Shaping a nanobody to an aromatic site on a bacterial SRPBCC protein

The site on this bacterial SRPBCC domain-containing protein is rich in tryptophans, other aromatic rings and prolines, spread over helices, loops and short stretches of strand. A binder has to cover these largely nonpolar surfaces while still finding partners for the histidines and backbone groups among them. Every structure described here is computed, and every effect on binding comes from a prediction model's assessment of the interface, with nothing measured.

Target sequence: MATLHHQVWIDAPVEKVYAALSSAEGLGQWWAPHTTSETDEGLVLSHSPGPAHGDVQMKVLERTPHRRIEWEIISTHPASSPASAWTGTRIVFELATLPSPGHWLGMDNAGQPMTVLNFRHAGWNEDSEFLGFCNYAWGVTLDMLRQWCESKD

Starting nanobody: QVQLQESGGGLVQPGGSLRLSCAASGLNSRDNDMGWFRQAPGKEREFVAMIYLFIGSTDYADSVKGRFTISRDNGKNTVYLQMDSLKPEDTAVYYCAAIVITPSGYTESDGNASWGQGTQVTVSS

In silico complex, binder last:
């Protein structure tokens, strides 16, 4: 079993970062349009990576404000899609606030705290042909989260 | 919102050449790859060529290998398709596409701007 890890340092309040992660509207700002469904077994988020892949369905296991979000992937997909490797995996976002380390990172946030996101995508088959692609794609996509959170909106 | 504008289409004789251009605006870092697709009357849209920015590689449909070349302008969001040795079978509307890399798959920009308006290429004797 393998886990993809990313740490992202975000010059934005933890409340904004959490808002971007905790709802379909937030996820649509940086990742992809999502919809929600309420089921007897809980809240499910869905998005499409494209027609050839089918809809990815993610059961929400935890939403602890400003601290943690966890999803379980419950959908299945064509074997040719990278999403086929996601079934049964877990996606975890953990948020922390750090004192500003600004000058070491070239940031000038005037002493405001920054958010550290510890991201995990756990439960992978380590021999999956899609592990490298998804690790790369998560890096690109989480940088979009950072950019959105740091924008002046 | 991604906007794509194709240009360079036209009428050409068999064996001739055309160069298509696609100018993109509104791209972000997740719109990393660009490509060309085509649709002949009454047929499904089909893949022609792709350029992958970060790995620097290209890919082509078998029917165009050796005749078409995709390239990208350094530092600009413009992609070109050089089409040589054109055949009547290449007659189609050519569409530029921006490919969004997501963790769960390869996809075009969802909803609003994954495709341009198209440019007509006609190869006739």

Residues are numbered sequentially along each chain, without an antibody numbering scheme. Substitutions are always in the binder. Each mutant is made from, and compared with, the reference, meaning the best design up to that point.

The starting design binds mainly through CDR3 in the model. Binder P103 lies among target W31, W86, A137, W138 and T141, and binder I101 rests against target F133 and A137. Binder S104 hydrogen bonds to target H47, while binder Y106 and T107 bond to target H53 and P49, respectively. From CDR1, binder R30 reaches target M144 and the backbone of target W31.

The first mutant combines V100P and T107V in CDR3, and predicted binding is about the same. Binder V100 has no stable contact, and the proline only grazes target M144. Binder V107 keeps a hydrogen bond to target P49, made between the two backbones. The pose shifts, so that binder R30 loses both its contacts while binder D31 bonds to target Y136, binder F54 meets target F133 and binder E108 meets target P51. Gains and losses appear to cancel, and the starting design remains the reference.

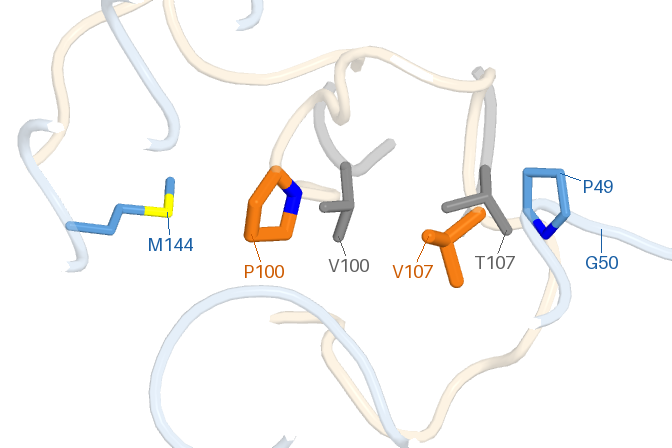
T107V and V100P are shown with target P49, G50 and M144, with old side chains in gray, new ones in orange and target residues in blue. Only one of the repeated predictions is pictured each time, with dashes for its possible hydrogen bonds; the description keeps to bonds found in a majority of the models.

F54W in CDR2, together with P103K and S104L in CDR3, is predicted to weaken binding. The model cannot place this mutant with confidence, so its contacts are unknown. The substitutions put a long, charged chain where proline sits among the target's tryptophans and remove the hydroxyl available to target H47. Either could be costly, and the bulkier ring at 54 may also contribute.

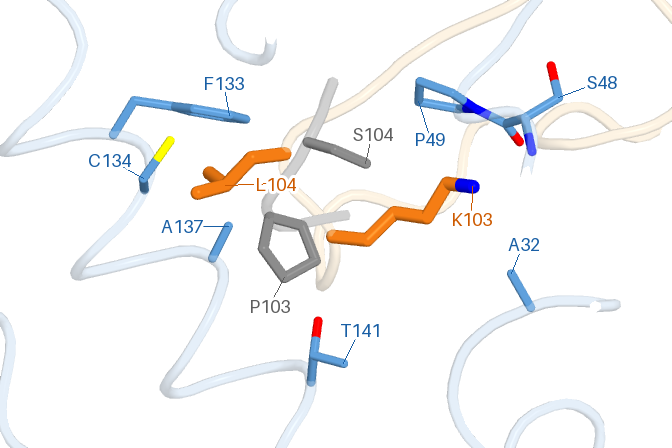
S104L and P103K are laid onto the earlier design's pose, near target P49, F133, A137 and T141.

With P103N and S104N, predicted affinity falls. Again there is no reliable pose. Both this mutant and the previous one replace a rigid, nonpolar ring with a polar side chain, which suggests that the tryptophan-lined pocket suits proline, although both also alter position 104.

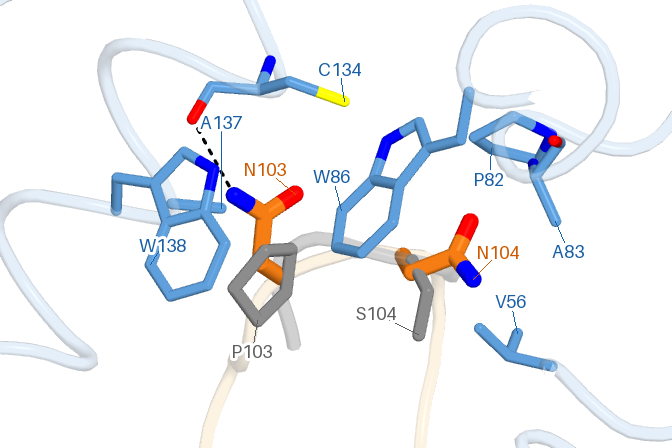
P103N and S104N are shown with target A83, W86, A137 and W138.

Pairing V100P with S109N makes the modelled interaction stronger. Binder P100 now sits firmly against target M144, and N109 brushes target P33, where serine had no lasting contact. As in the first mutant, the pose shifts, binder R30 gives up its contacts and binder D31 bonds to target Y136. Binder I101 also gains target V140. Proline may help by stiffening the loop beside the methionine, but it brought no net gain alongside T107V, so the credit stays with the pair. This mutant becomes the reference.

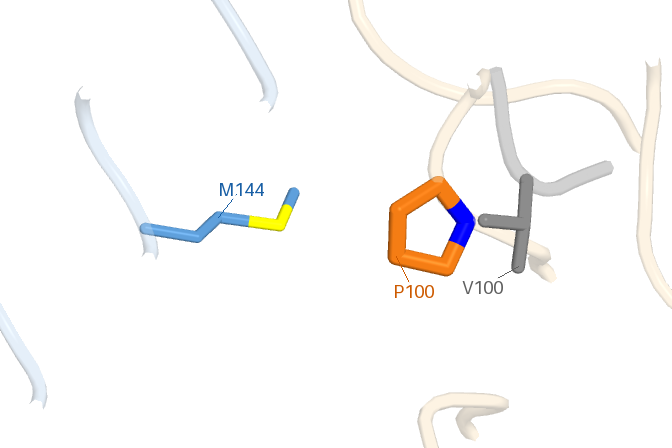
V100P is shown beside target M144.

N112L, alone in CDR3, is predicted to strengthen binding. The asparagine only skims target W30 and W31, whereas leucine settles against target W30 and M144, and the backbone of binder I101 gains a hydrogen bond to target T141. A hydrocarbon side chain is a natural partner for an indole ring and a methionine, and it probably buries this patch at less cost than an amide that must shed water. The leucine is carried forward.

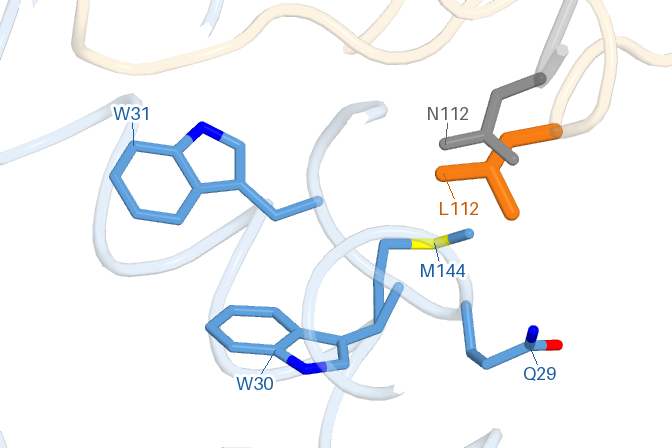
N112L is shown with target Q29, W30, W31 and M144.

For T102S with T107V, the predicted effect is positive. Binder T102 leans against target W31, and the smaller serine hydrogen bonds to it instead, perhaps because losing the methyl lets the hydroxyl turn toward its partner. Binder T107 has no persistent contact in this pose, while valine finds a nonpolar one with target A32. Either change could account for the gain, and both enter the reference.

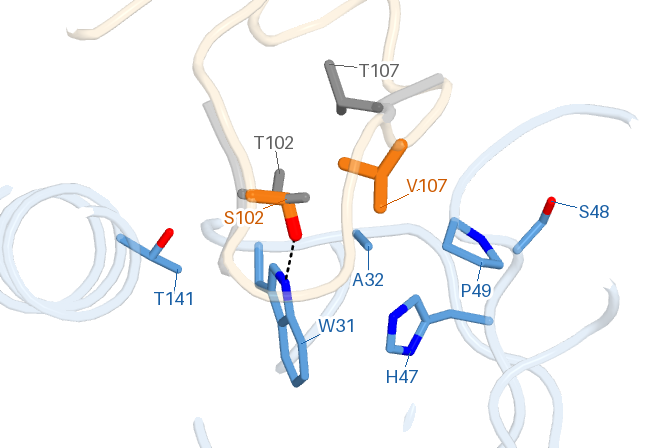
T102S and T107V are shown with target W31, A32, P49 and T141.

S104G with L112V makes predicted binding much weaker. Glycine loses the serine's hydrogen bond to target H47 and keeps only faint contact with target W86 and its surroundings. Valine, shorter than leucine, no longer reaches target W30. Binder Y106 and N109 also lose contacts, and new ones from binder Y52 and I55 do not compensate. Two anchors seem to be removed at once, so the reference stands.

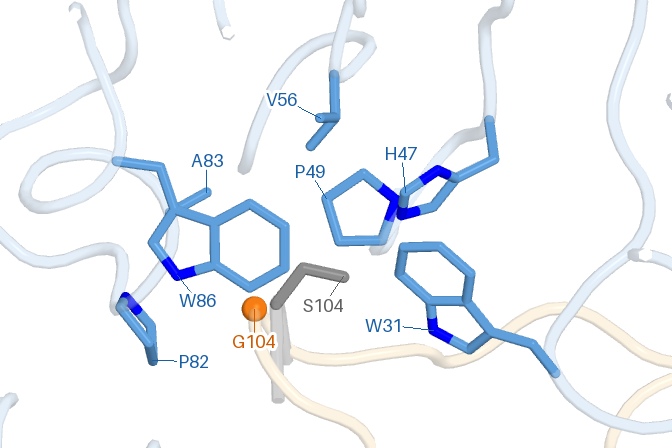
S104G is shown with target H47, P49, A83 and W86.

The next mutant carries F54L and I55L in CDR2 and G111R in CDR3, and predicted affinity rises. Binder F54 touches target F133, while leucine spans both F133 and Y136. Binder L55 keeps the isoleucine's contacts with target P82 and F133. Where glycine had no stable partner, binder R111 lies along target Q29 and W148 and bonds to the Q29 backbone. Binder N109 adds a bond to the backbone of target W31. Positions 54 and 111 both offer plausible explanations, and all three substitutions are retained.

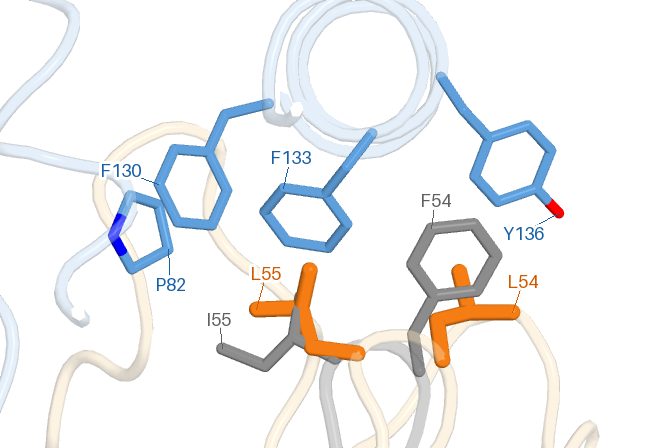
I55L and F54L are shown with target P82, F130, F133 and Y136.

R30W in CDR1 with Y106W in CDR3 leaves predicted binding essentially unchanged. Binder position 30 goes from resting on target Y136 to just grazing it. At 106, tryptophan reproduces the tyrosine's backbone bonds to target P49 and G50 and its contact with target G50 and P51. The larger rings find nothing new, and the reference is kept.

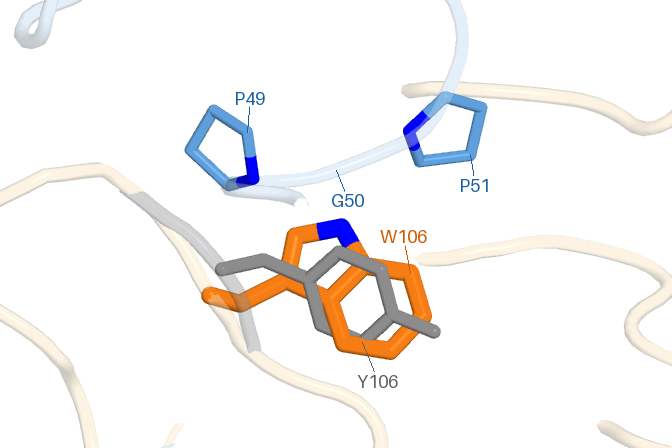
Y106W is shown with target P49, G50 and P51.

The modelled interaction gets weaker with D31F in CDR1 and E108M in CDR3. Binder D31 hydrogen bonds to target Y136 and also touches target V140. Phenylalanine stays against the tyrosine but cannot make that bond, and binder R30 loses its own contact with the ring. Position 108 lies at the fringe of target P33 with either side chain. The lost polar contact is the likelier cause, suggesting that an aromatic target residue may be better met at its hydroxyl than with another ring.

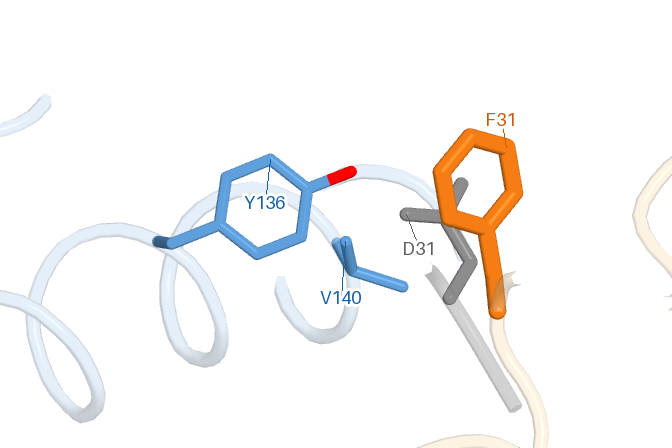
D31F is shown with target Y136 and V140.

S104N with E108D has a neutral predicted effect, and the reference stays. Asparagine preserves the hydrogen bond to target H47 and lies against target P49, A83 and W86, although the backbone bond to A83 goes. Binder D108 remains marginal to target P33. Elsewhere, binder P103 gains target C134, while binder Y106 and N109 each lose a bond. Tolerance of asparagine here points to P103N as the main problem in the earlier double asparagine mutant, though the background has since changed.

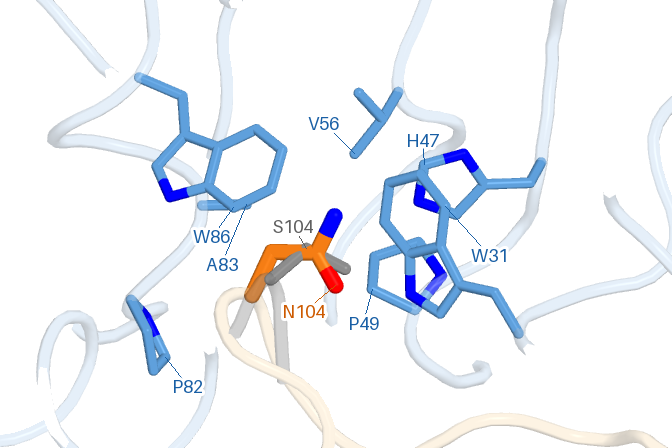
S104N is shown with target H47, P49, A83 and W86.

Predicted affinity falls sharply with L54T in CDR2 and G105D in CDR3. Threonine keeps target F133 but loses target Y136, as does binder R30. Aspartate presses against target P82, which the glycine only approaches. Placing a charge beside proline, or restricting a flexible point in the loop, could add to the cost of the shorter side chain at 54, but the two substitutions cannot be separated.

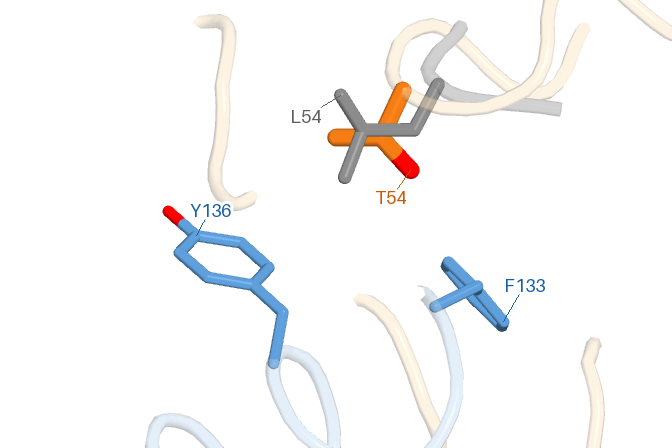
L54T is shown with target F133 and Y136.

Y52H in CDR2 makes no appreciable difference to predicted binding. The tyrosine has only glancing contact with target G50 and P51, and histidine has none that persists. This position appears to contribute little, and the reference keeps its tyrosine.

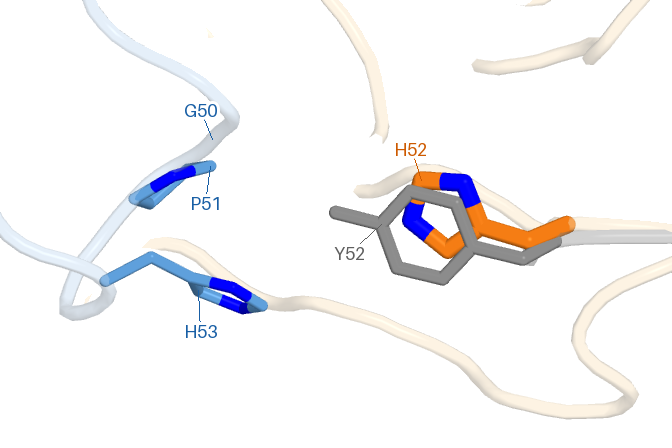
Y52H is shown with target G50, P51 and H53.

Y106D and R111P, both in CDR3, have a negative predicted effect. Aspartate gives up the tyrosine's backbone bonds and only skirts target S48, P49 and G50. Proline touches target P33 in place of the arginine's contacts with target Q29 and W148. Binder F47 also loses target P51, binder D59 its bond to target H53, and binder N109 its bond to target G28. The loop seems to loosen at both positions.

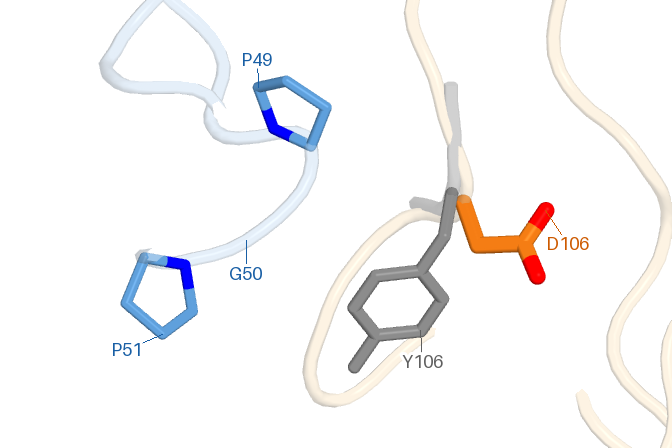
Y106D is shown with target P49, G50 and P51.

L54V with L112M is predicted to weaken binding. Valine, like threonine, holds target F133 but loses Y136. Methionine keeps all the partners of binder L112, namely target W30, W31 and M144. Position 54 is therefore the more likely cause, and since valine is nonpolar, reach or shape seems to matter there as well as hydrophobicity.

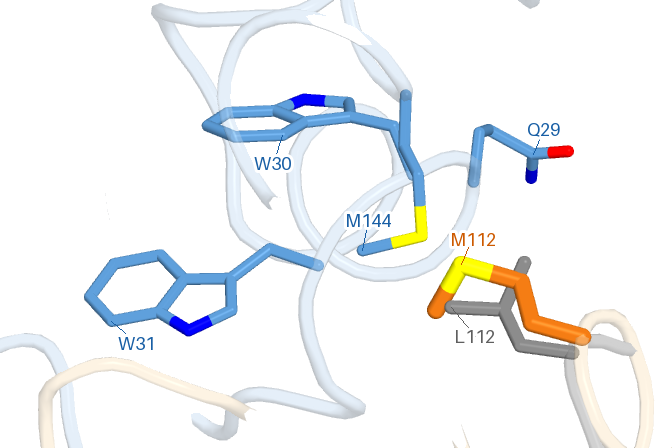
L112M is shown with target Q29, W30, W31 and M144.

With L53F in CDR2 and Y106E and E108Y in CDR3, predicted binding is stronger, and this mutant becomes the reference. Binder position 53 has no stable contact before or after, and 108 still only brushes target P33. Binder E106 keeps the backbone bond to target P49, which aspartate lost, and trades target G50 and P51 for target H53. Binder P103 gains target W31, while binder F47 and D59 lose their contacts. Glutamate's extra length may suit the histidine, but the contacts do not clearly explain the improvement.

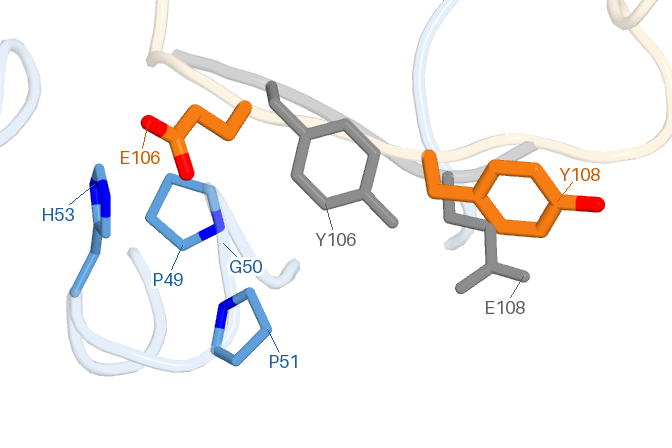
Y106E and E108Y are shown with target P49, G50, P51 and H53.

L54K alone makes the modelled interaction weaker. Lysine keeps target F133 and loses Y136, as threonine and valine did. This isolates the position and shows that length is not sufficient. Leucine's branched, nonpolar tip probably fits between the two rings better than the alternatives.

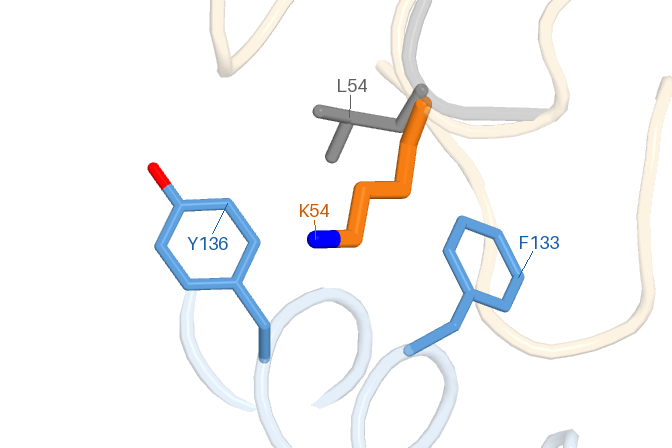
L54K is shown with target F133 and Y136.

Combining R30Y in CDR1, L55R in CDR2 and S102T in CDR3 gives a strongly negative predicted effect. Binder Y30 keeps the contact with target Y136. Binder R55 leaves target P82 and F133 to bond to the backbone of target S80, and threonine at 102 again touches target W31 without bonding to it. Binder L54 moves from target Y136 to P82, binder V107 trades target A32 for a backbone bond to P49, and binder L112 loses target W31. Positions 55 and 102 are the likely sources of the damage, in unknown proportions.

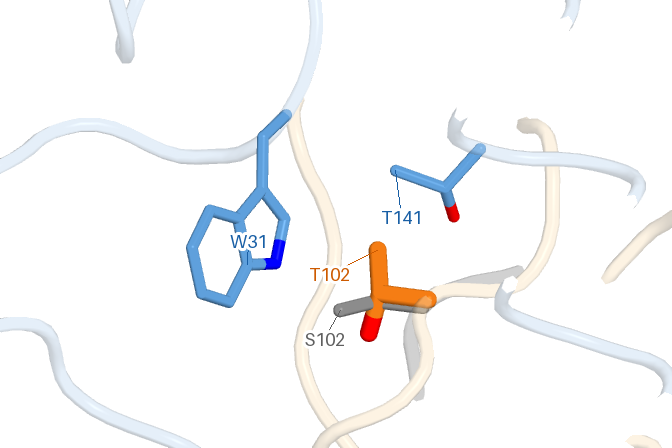
S102T is shown with target W31 and T141.

The best design overall carries L53F, F54L, I55L, V100P, T102S, Y106E, T107V, E108Y, S109N, G111R and N112L. Its predicted binding is much stronger than that of the starting nanobody, and its interface is modelled with confidence.

Final sequence: QVQLQESGGGLVQPGGSLRLSCAASGLNSRDNDMGWFRQAPGKEREFVAMIYFLLGSTDYADSVKGRFTISRDNGKNTVYLQMDSLKPEDTAVYYCAAIPISPSGEVYNDRLASWGQGTQVTVSS

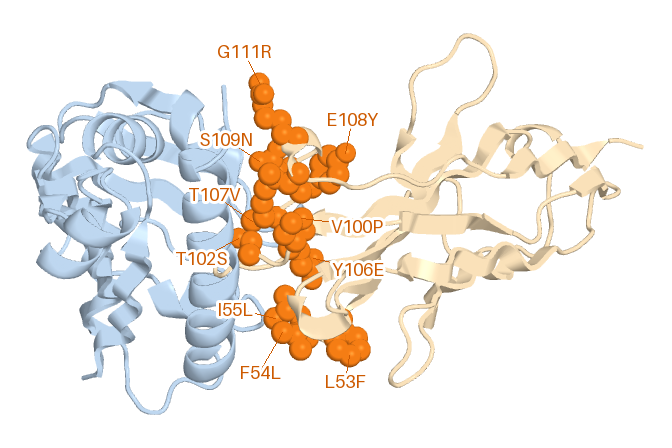
The whole final complex is shown with the target in pale blue, the binder in pale orange and side chains that differ from the start as orange spheres.

The predictions favor a CDR3 that fits compact nonpolar side chains into the target's aromatic surface. Binder P103 occupies the pocket formed by target W31, W86, A137, W138 and T141, with binder I101 along the helix from target Y136 to T141. Binder P100 meets target M144, and leucine at 112 covers target W30, W31 and M144. In CDR2, leucine at 54 bridges target F133 and Y136, and a nonpolar residue at 55 covers target P82 and F133.

Around this core, the predictions favor a few well-placed hydrogen bonds: binder D31 to target Y136, binder S102 to target W31, serine or asparagine at 104 to target H47, binder N109 to the backbone of target G28 and W31, and the backbone of 106 to target P49. Binder positions 30, 52 and 108 look more permissive, and R111 has no steady contact in the final model. Lysine at 54 is predicted to weaken binding. On the less direct evidence of combined substitutions, it also seems best to avoid short side chains at 54 and 112, polar ones at 103, charge at 55 and 105, and anything that removes the hydrogen bonds at 31, 102 or 104.